The target is a type III secretion system chaperone from a Candidatus Competibacteraceae bacterium.

Target sequence: MSDIEQLQLTMKALGPILQPELISQHSATQWSILFDEDTLIELEYDPQLKQLSLCSALGSPAQDRLLSTLQASLVYNFLWKNTGGIVLALNAPDGELMQLYQLALDEYDTQLLCSVIANFAEKAATWRKLLAAGGINLDDAGVVPSDTLPLNPDTAIRV

Starting binder: QIRILYMKDLDEEDRERVESVVEAVDEGNPEAIMALLADVMSRVQANADDPEESPRLRRLARRFFVIIFRFFFDEDLRRRLRRLLFRR

Predicted complex (target, then binder):
Amino acid sequence: MSDIEQLQLTMKALGPILQPELISQHSATQWSILFDEDTLIELEYDPQLKQLSLCSALGSPAQDRLLSTLQASLVYNFLWKNTGGIVLALNAPDGELMQLYQLALDEYDTQLLCSVIANFAEKAATWRKLLAAGGINLDDAGVVPSDTLPLNPDTAIRV
Amino acid sequence: QIRILYMKDLDEEDRERVESVVEAVDEGNPEAIMALLADVMSRVQANADDPEESPRLRRLARRFFVIIFRFFFDEDLRRRLRRLLFRR
């Protein structure tokens, strides 16, 4: 069974476990998972790198919080040890904030993919809520409030 | 070729509409895709204040968007549609 066929079976197996609204395959290497009404995850597999990429659009902050929100996003990226590899980016200068993650696949393990996708979706939903509330303000010292960032809660995960 | 790997239950009418969109994408029929999308978007607008129909129609429209998303190569159009359908 090819890598792509194994991924398709794995993606299908996620449905009953994660119970999203929809899982669709758009090509041999591209899938979408729609959770509830708000969170859409797009997945793409690179067979040369054996790497699965996840992305989700988070939205945009209020105009008066744009700079501080982008600064907080860059601080978030700097805290990579606490994001598990989740990265934030703009998709265009006037675009949306995007959540990105990349996973190297040696084995097509359904439990691993479920865990990764569930955590990615939870963090995306948290960022979407922050942006829908207008975005992020810096504190009085010009520092990002650490309690507001959707970091991995899991300082206890053993790597 | 598009495949639906998993979909939560829909009523029969909405399921048939989703299946029609899948068929239109598989045939490469842009006029059929746009007609189906225009119909659902018109229904969303017409029922925006209906507390039962508006959420149902928006869920249906989001599924249409996911299915047709890769059919459009224009990134600006895809971005605008995503913003329209996934905002409150």

All structures and outcomes here come from computed predictions of the interface, and no affinity has been measured.

The first variant puts methionine in place of the binder's Tyr6 and lysine in place of Arg83, and it ranks far lower than the start, with no reliable bound model. Tyr6 sits on a binder strand that pairs with the target's backbone, and it lies against target Gly15, Pro16, Gln19, Pro20 and Ile23. Arg83 rests on target Glu96. A flexible methionine may cover that proline-rich patch less well than a flat ring, but either substitution could be responsible.

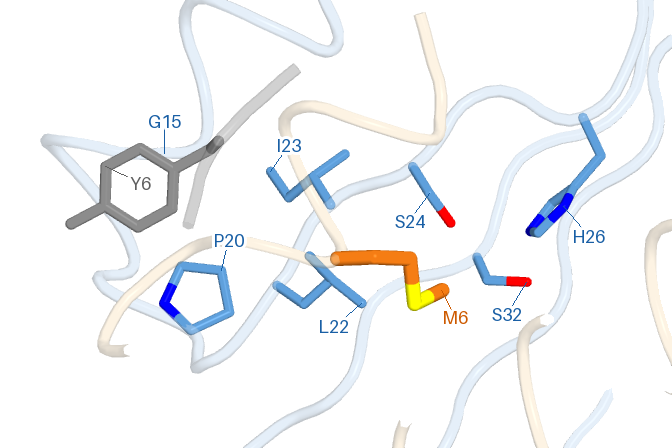
Methionine at binder position 6, laid onto the earlier pose near target Gly15, Pro20 and Ile23, with the old side chain gray, the new one orange and target residues blue. Each close-up shows one of several predicted models, with close polar atoms joined by dashes; the discussion ignores those that don't recur across predictions.

Glutamate in place of binder Lys8, with lysine in place of Arg79, is expected to hurt badly, and the predicted docking becomes uncertain. Lys8 hydrogen-bonds to the backbone of target Gln19 and lies along Pro20 and Glu21, whereas Arg79 only grazes the target. A negative charge beside target Glu21 could be repelled, though this pair does not isolate that effect.

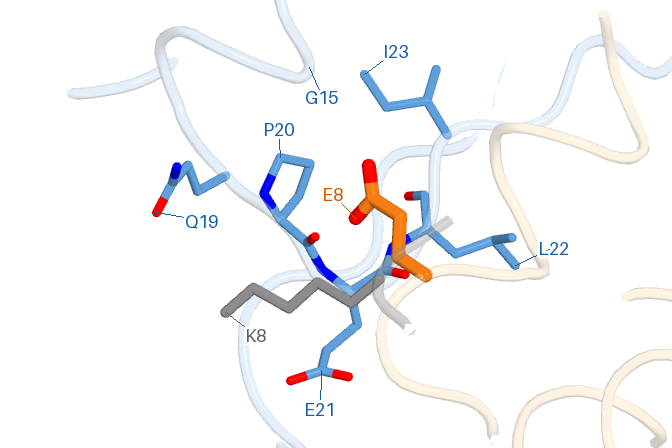
Glutamate at binder position 8, overlaid on the earlier pose beside target Gln19, Pro20 and Glu21.

With only glycine in place of binder Arg79, the design ranks far lower and has no dependable pose. This helical arginine merely brushes target Asn91, Ala92, Gly95 and Glu96, so its contacts do not explain so large a drop. The result also cautions against blaming position 8 alone for the previous variant.

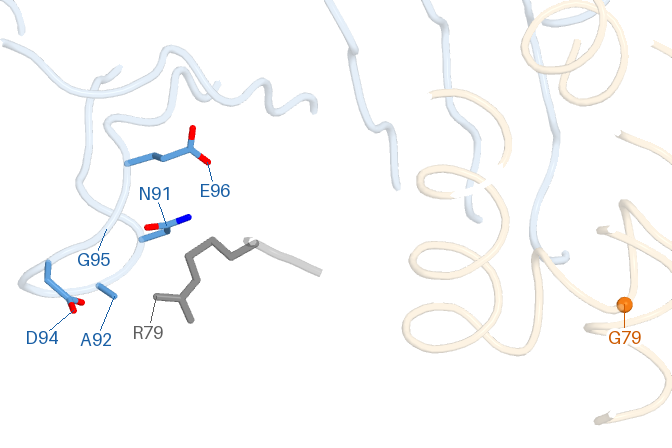
Glycine at binder position 79, overlaid on the earlier pose near target Asn91, Ala92, Gly95 and Glu96.

Asparagine in place of binder Tyr6 ranks far lower, again without a trustworthy complex. This time the substitution stands alone. A short polar amide probably cannot replace the broad surface that tyrosine lays across the target between Gly15 and Ile23.

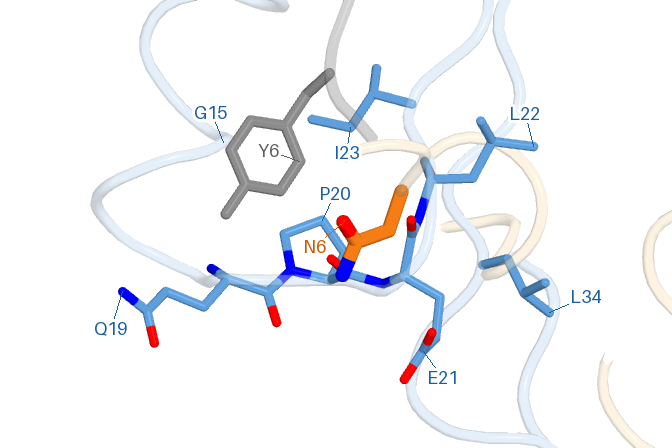
Asparagine at binder position 6, overlaid on the earlier pose near target Gly15, Gln19, Pro20 and Ile23.

Next come isoleucine in place of binder Arg79 and tyrosine in place of Phe86, which are expected to hurt greatly and leave the binding mode unresolved. Phe86 nestles against target Leu34, Asp38 and Leu40, and its backbone hydrogen-bonds to target Arg128. An added hydroxyl might fit poorly by those leucines, but position 79 has already proved sensitive on its own.

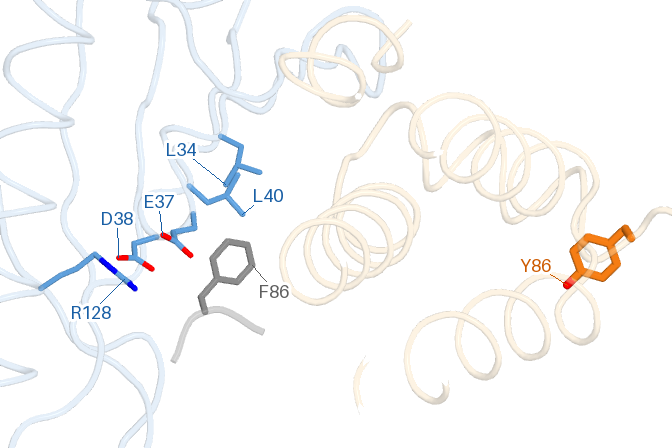
Tyrosine at binder position 86, overlaid on the earlier pose among target Leu34, Asp38, Leu40 and Arg128.

Glutamate in place of binder Arg3 ranks higher, and this variant becomes the incumbent. The residue keeps its backbone pairing with target Gln25 and gives up arginine's hydrogen bond to target Gln8. No new contact accounts for the gain, although an acidic side chain may be more comfortable near the target's positively charged Lys12.

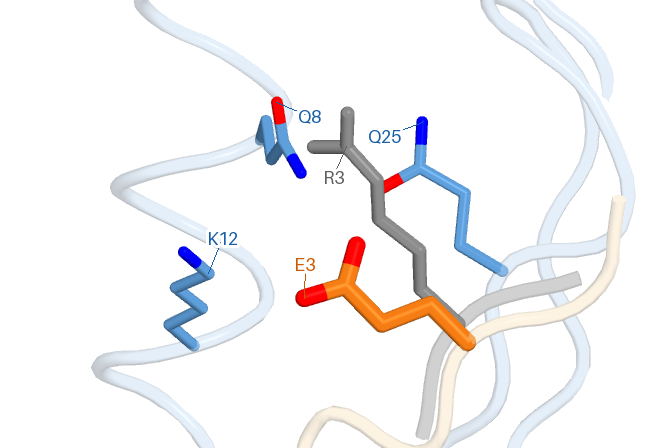
Glutamate at binder position 3, with target Gln8, Lys12 and Gln25.

Valine in place of binder Ile2, together with alanine in place of Val66, is expected to help, and both join Glu3 in the incumbent. Position 2 touches target His26 either way. Val66, on a binder helix, leaned on target Leu22, Leu34 and Leu40. Alanine keeps only Leu34 of these, but its backbone now hydrogen-bonds to target His26 and Ser32. Binder Ile67 and Phe69 also reach His26, and Ile67 meets target Leu22 as binder Arg63 leaves it. The smaller side chain may let the helix settle closer, though the two substitutions share the credit.

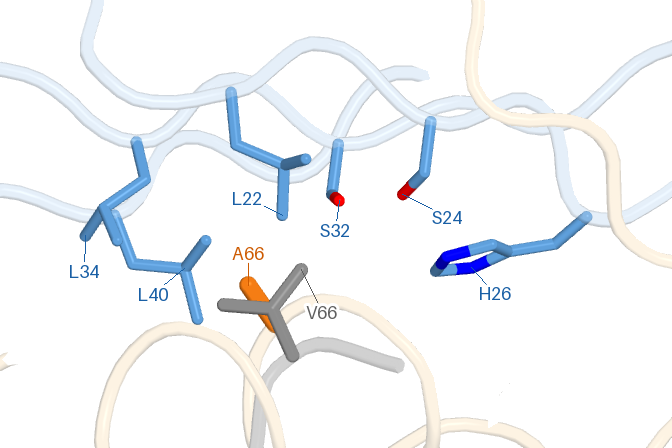
Alanine at binder position 66, with target Leu22, His26, Ser32, Leu34 and Leu40.

Combining methionine in place of binder Arg63 with valine in place of Ala66 ranks lower than the incumbent. Methionine touches target Glu21 and Leu22 but cannot form arginine's salt bridge to Glu21. Valine regains its contacts with the three target leucines and loses the backbone hydrogen bonds to His26 and Ser32. Extra hydrophobic contact apparently does not repay the lost polar interactions, though the cost cannot be divided between the two sites.

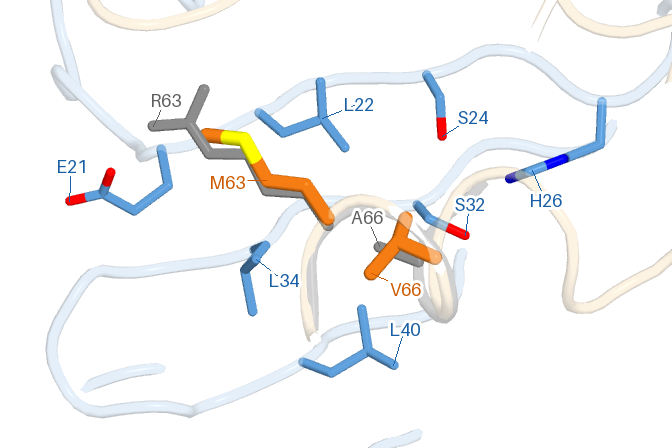
Methionine at binder position 63 and valine at 66, with target Glu21, Leu22, His26, Ser32 and Leu34.

A variant with phenylalanine in place of binder Ala66 and lysine in place of Arg70 ranks far lower, with no convincing placement on the target. In the incumbent, Arg70 lies against target His26 and Gln30 and hydrogen-bonds to His26 and to the backbones of Trp31 and Leu43. Lysine keeps the charge but lacks the branched guanidinium group that can bridge several partners. A large ring at 66 could also push the helix away, and either problem might suffice.

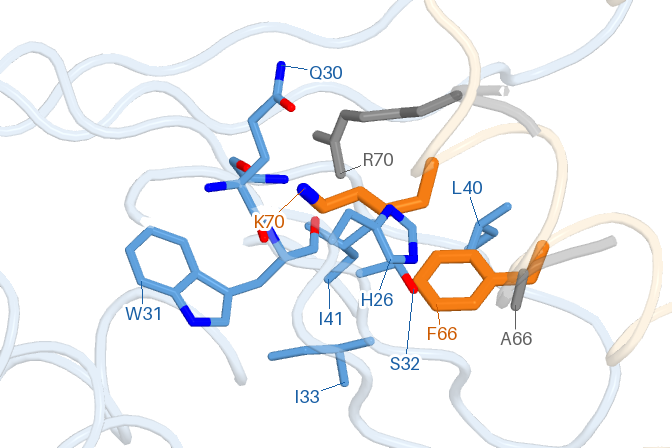
Phenylalanine at binder position 66 and lysine at 70, overlaid on the earlier pose near target His26, Gln30, Trp31, Ser32 and Leu43.

Tryptophan in place of binder Tyr6 is expected to hurt. It covers the same five target residues and adds a hydrogen bond to the backbone of target Pro20. Further along the strand, however, binder Val2 loses target His26, and Glu3 loses the hydrogen bond to target Gln8 and salt bridge to Lys12 that it makes in the incumbent's model. An aromatic ring seems to preserve the pose, while the larger one may shift the strand.

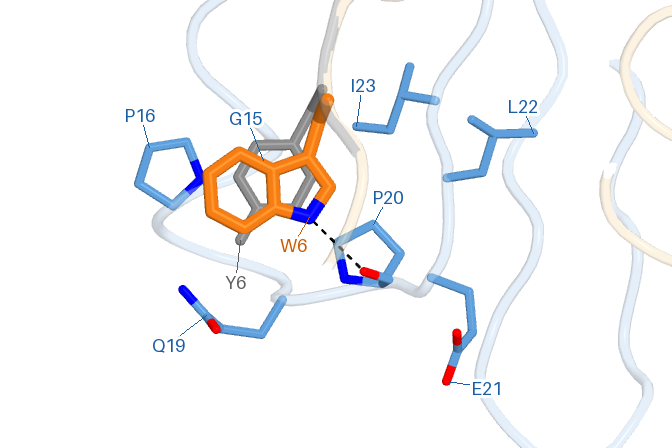
Tryptophan at binder position 6, with target Gly15, Pro16, Gln19, Pro20 and Ile23.

Glutamine in place of binder Tyr6, paired with isoleucine in place of Arg82, ranks far lower and yields no credible bound structure. Isoleucine cannot make the salt bridge that Arg82 forms with target Glu96, and glutamine removes the ring at position 6. The latter fits the pattern seen with methionine and asparagine, without clearing position 82.

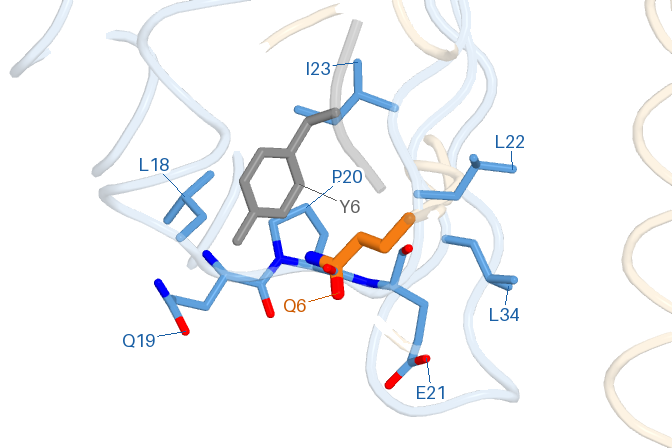
Glutamine at binder position 6, overlaid on the earlier pose near target Gln19, Pro20 and Ile23.

With methionine in place of binder Phe69, the design ranks lower. The phenyl ring spans target His26, Ser32, Leu40 and Glu42, while methionine reaches only the last two. Binder Ala66 picks up target Leu40 but loses its hydrogen bond to Ser32, and contacts from binder Val2 and Glu3 also drop away. The ring's breadth probably helps seat this helix across the target's strands.

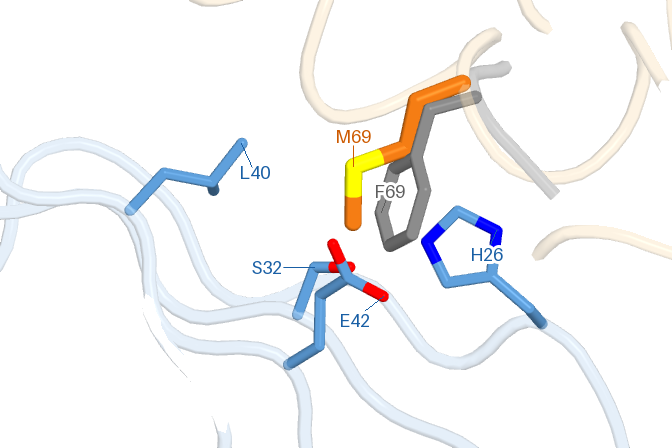
Methionine at binder position 69, with target His26, Ser32, Leu40 and Glu42.

Tyrosine in place of binder Met7 and tyrosine in place of Phe65 are together expected to help, and both are carried into the incumbent. Met7 rested on target Leu22, whereas Tyr7 only skims Glu21 and Leu22. Position 65 meets target Leu40 with either ring. Binder Glu3 even loses its bonds to target Gln8 and Lys12, so the contacts do not explain the improvement, and neither tyrosine can claim it alone.

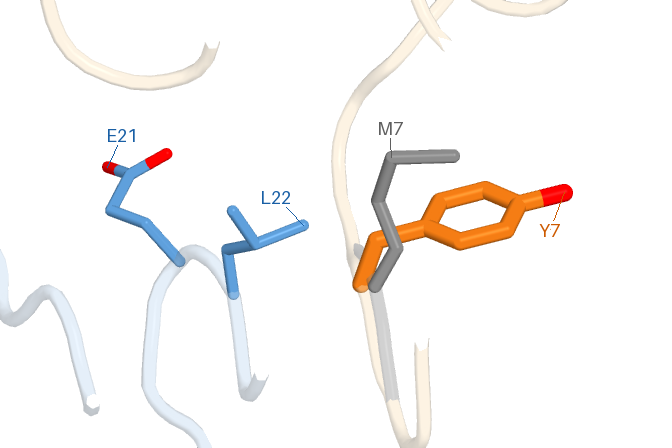
Tyrosine at binder position 7, with target Glu21 and Leu22.

Methionine in place of binder Leu5, alongside tyrosine in place of Phe69, ranks far lower, and the model cannot place the binder with confidence. Leu5 fits against target Met11, Lys12, Ile23 and Gln25, while Phe69 covers the patch between target His26 and Glu42. Both substitutions are conservative, which suggests that at least one of these sites is particular about shape.

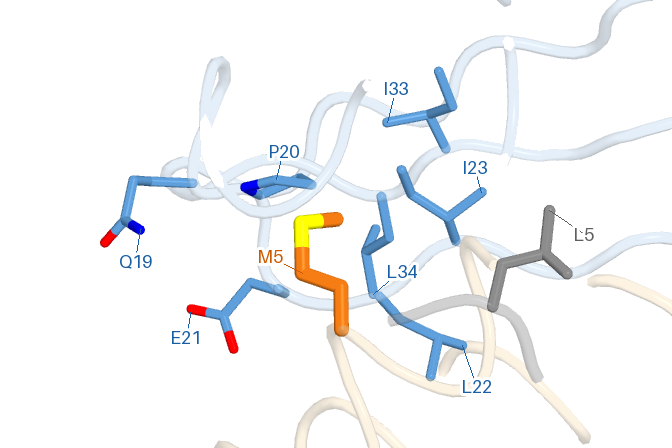
Methionine at binder position 5, overlaid on the earlier pose near target Glu21, Leu22 and Ile23.

Threonine in place of binder Leu5 with proline in place of Arg70 is expected to hurt. Threonine keeps the backbone pairing with target Ile23, but of leucine's four packing partners it retains only Lys12. Proline touches target His26 and makes none of arginine's hydrogen bonds. Binder Glu3 recovers its salt bridge to target Lys12, which apparently cannot offset thinner contact at both sites.

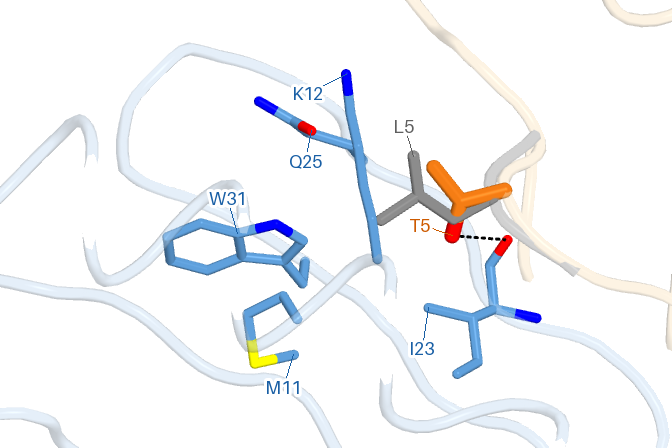
Threonine at binder position 5, with target Met11, Lys12, Ile23 and Gln25.

Valine in place of binder Ile4, again with proline in place of Arg70, ranks lower. Valine still meets target Leu22, while proline once more forfeits the hydrogen bonds to target His26, Trp31 and Leu43. Binder Ile67 and Phe71 also lose interactions with His26. Position 70 is the likelier cause, although proline is never tested alone.

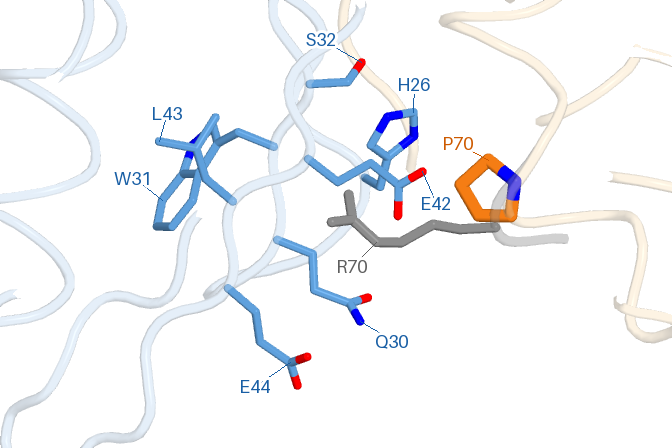
Proline at binder position 70, with target His26, Gln30, Trp31 and Leu43.

The best design overall is the incumbent carrying Val2, Glu3, Tyr7, Tyr65 and Ala66. It ranks far higher than the start, and its interface is predicted with confidence.

Final binder: QVEILYYKDLDEEDRERVESVVEAVDEGNPEAIMALLADVMSRVQANADDPEESPRLRRLARRFYAIIFRFFFDEDLRRRLRRLLFRR

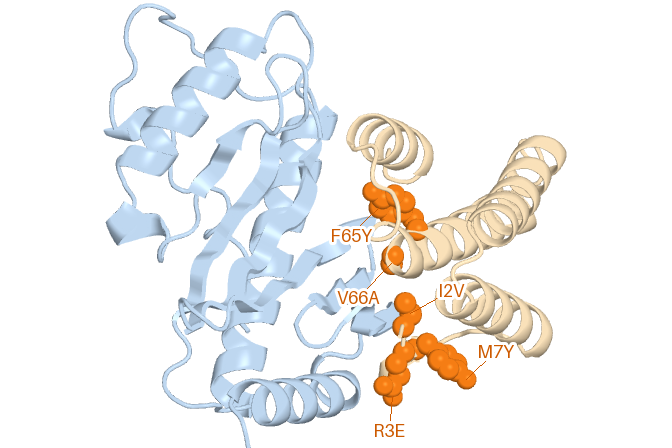
The whole final complex, with the target pale blue, the binder pale orange and the side chains that differ from the start as orange spheres.

For this target, the predictions favor a binder strand that pairs with the backbone of target Glu21, Ile23 and Gln25. On that strand they prefer glutamate over arginine at 3, leucine at 5 against target Met11 and Ile23, and tyrosine at 6 over target Pro16 and Pro20. Lysine at 8 suits the acidic surroundings and forms a salt bridge to target Asp36 in the final model.

On the helix and following loop, the favored designs have a small alanine at 66, phenylalanine at 69, and arginines at 63 for target Glu21 and at 70 for target His26 and the nearby backbone. They also keep Arg82 by target Glu96, Phe86 on target Leu34 and Leu40, and the lightly engaged but sensitive Arg79. Several of these preferences rest on paired substitutions and are tentative. The predictions argue against losing or enlarging the ring at 6, replacing the ring at 69, adding bulk at 66, and giving up the arginine at 70 or 79.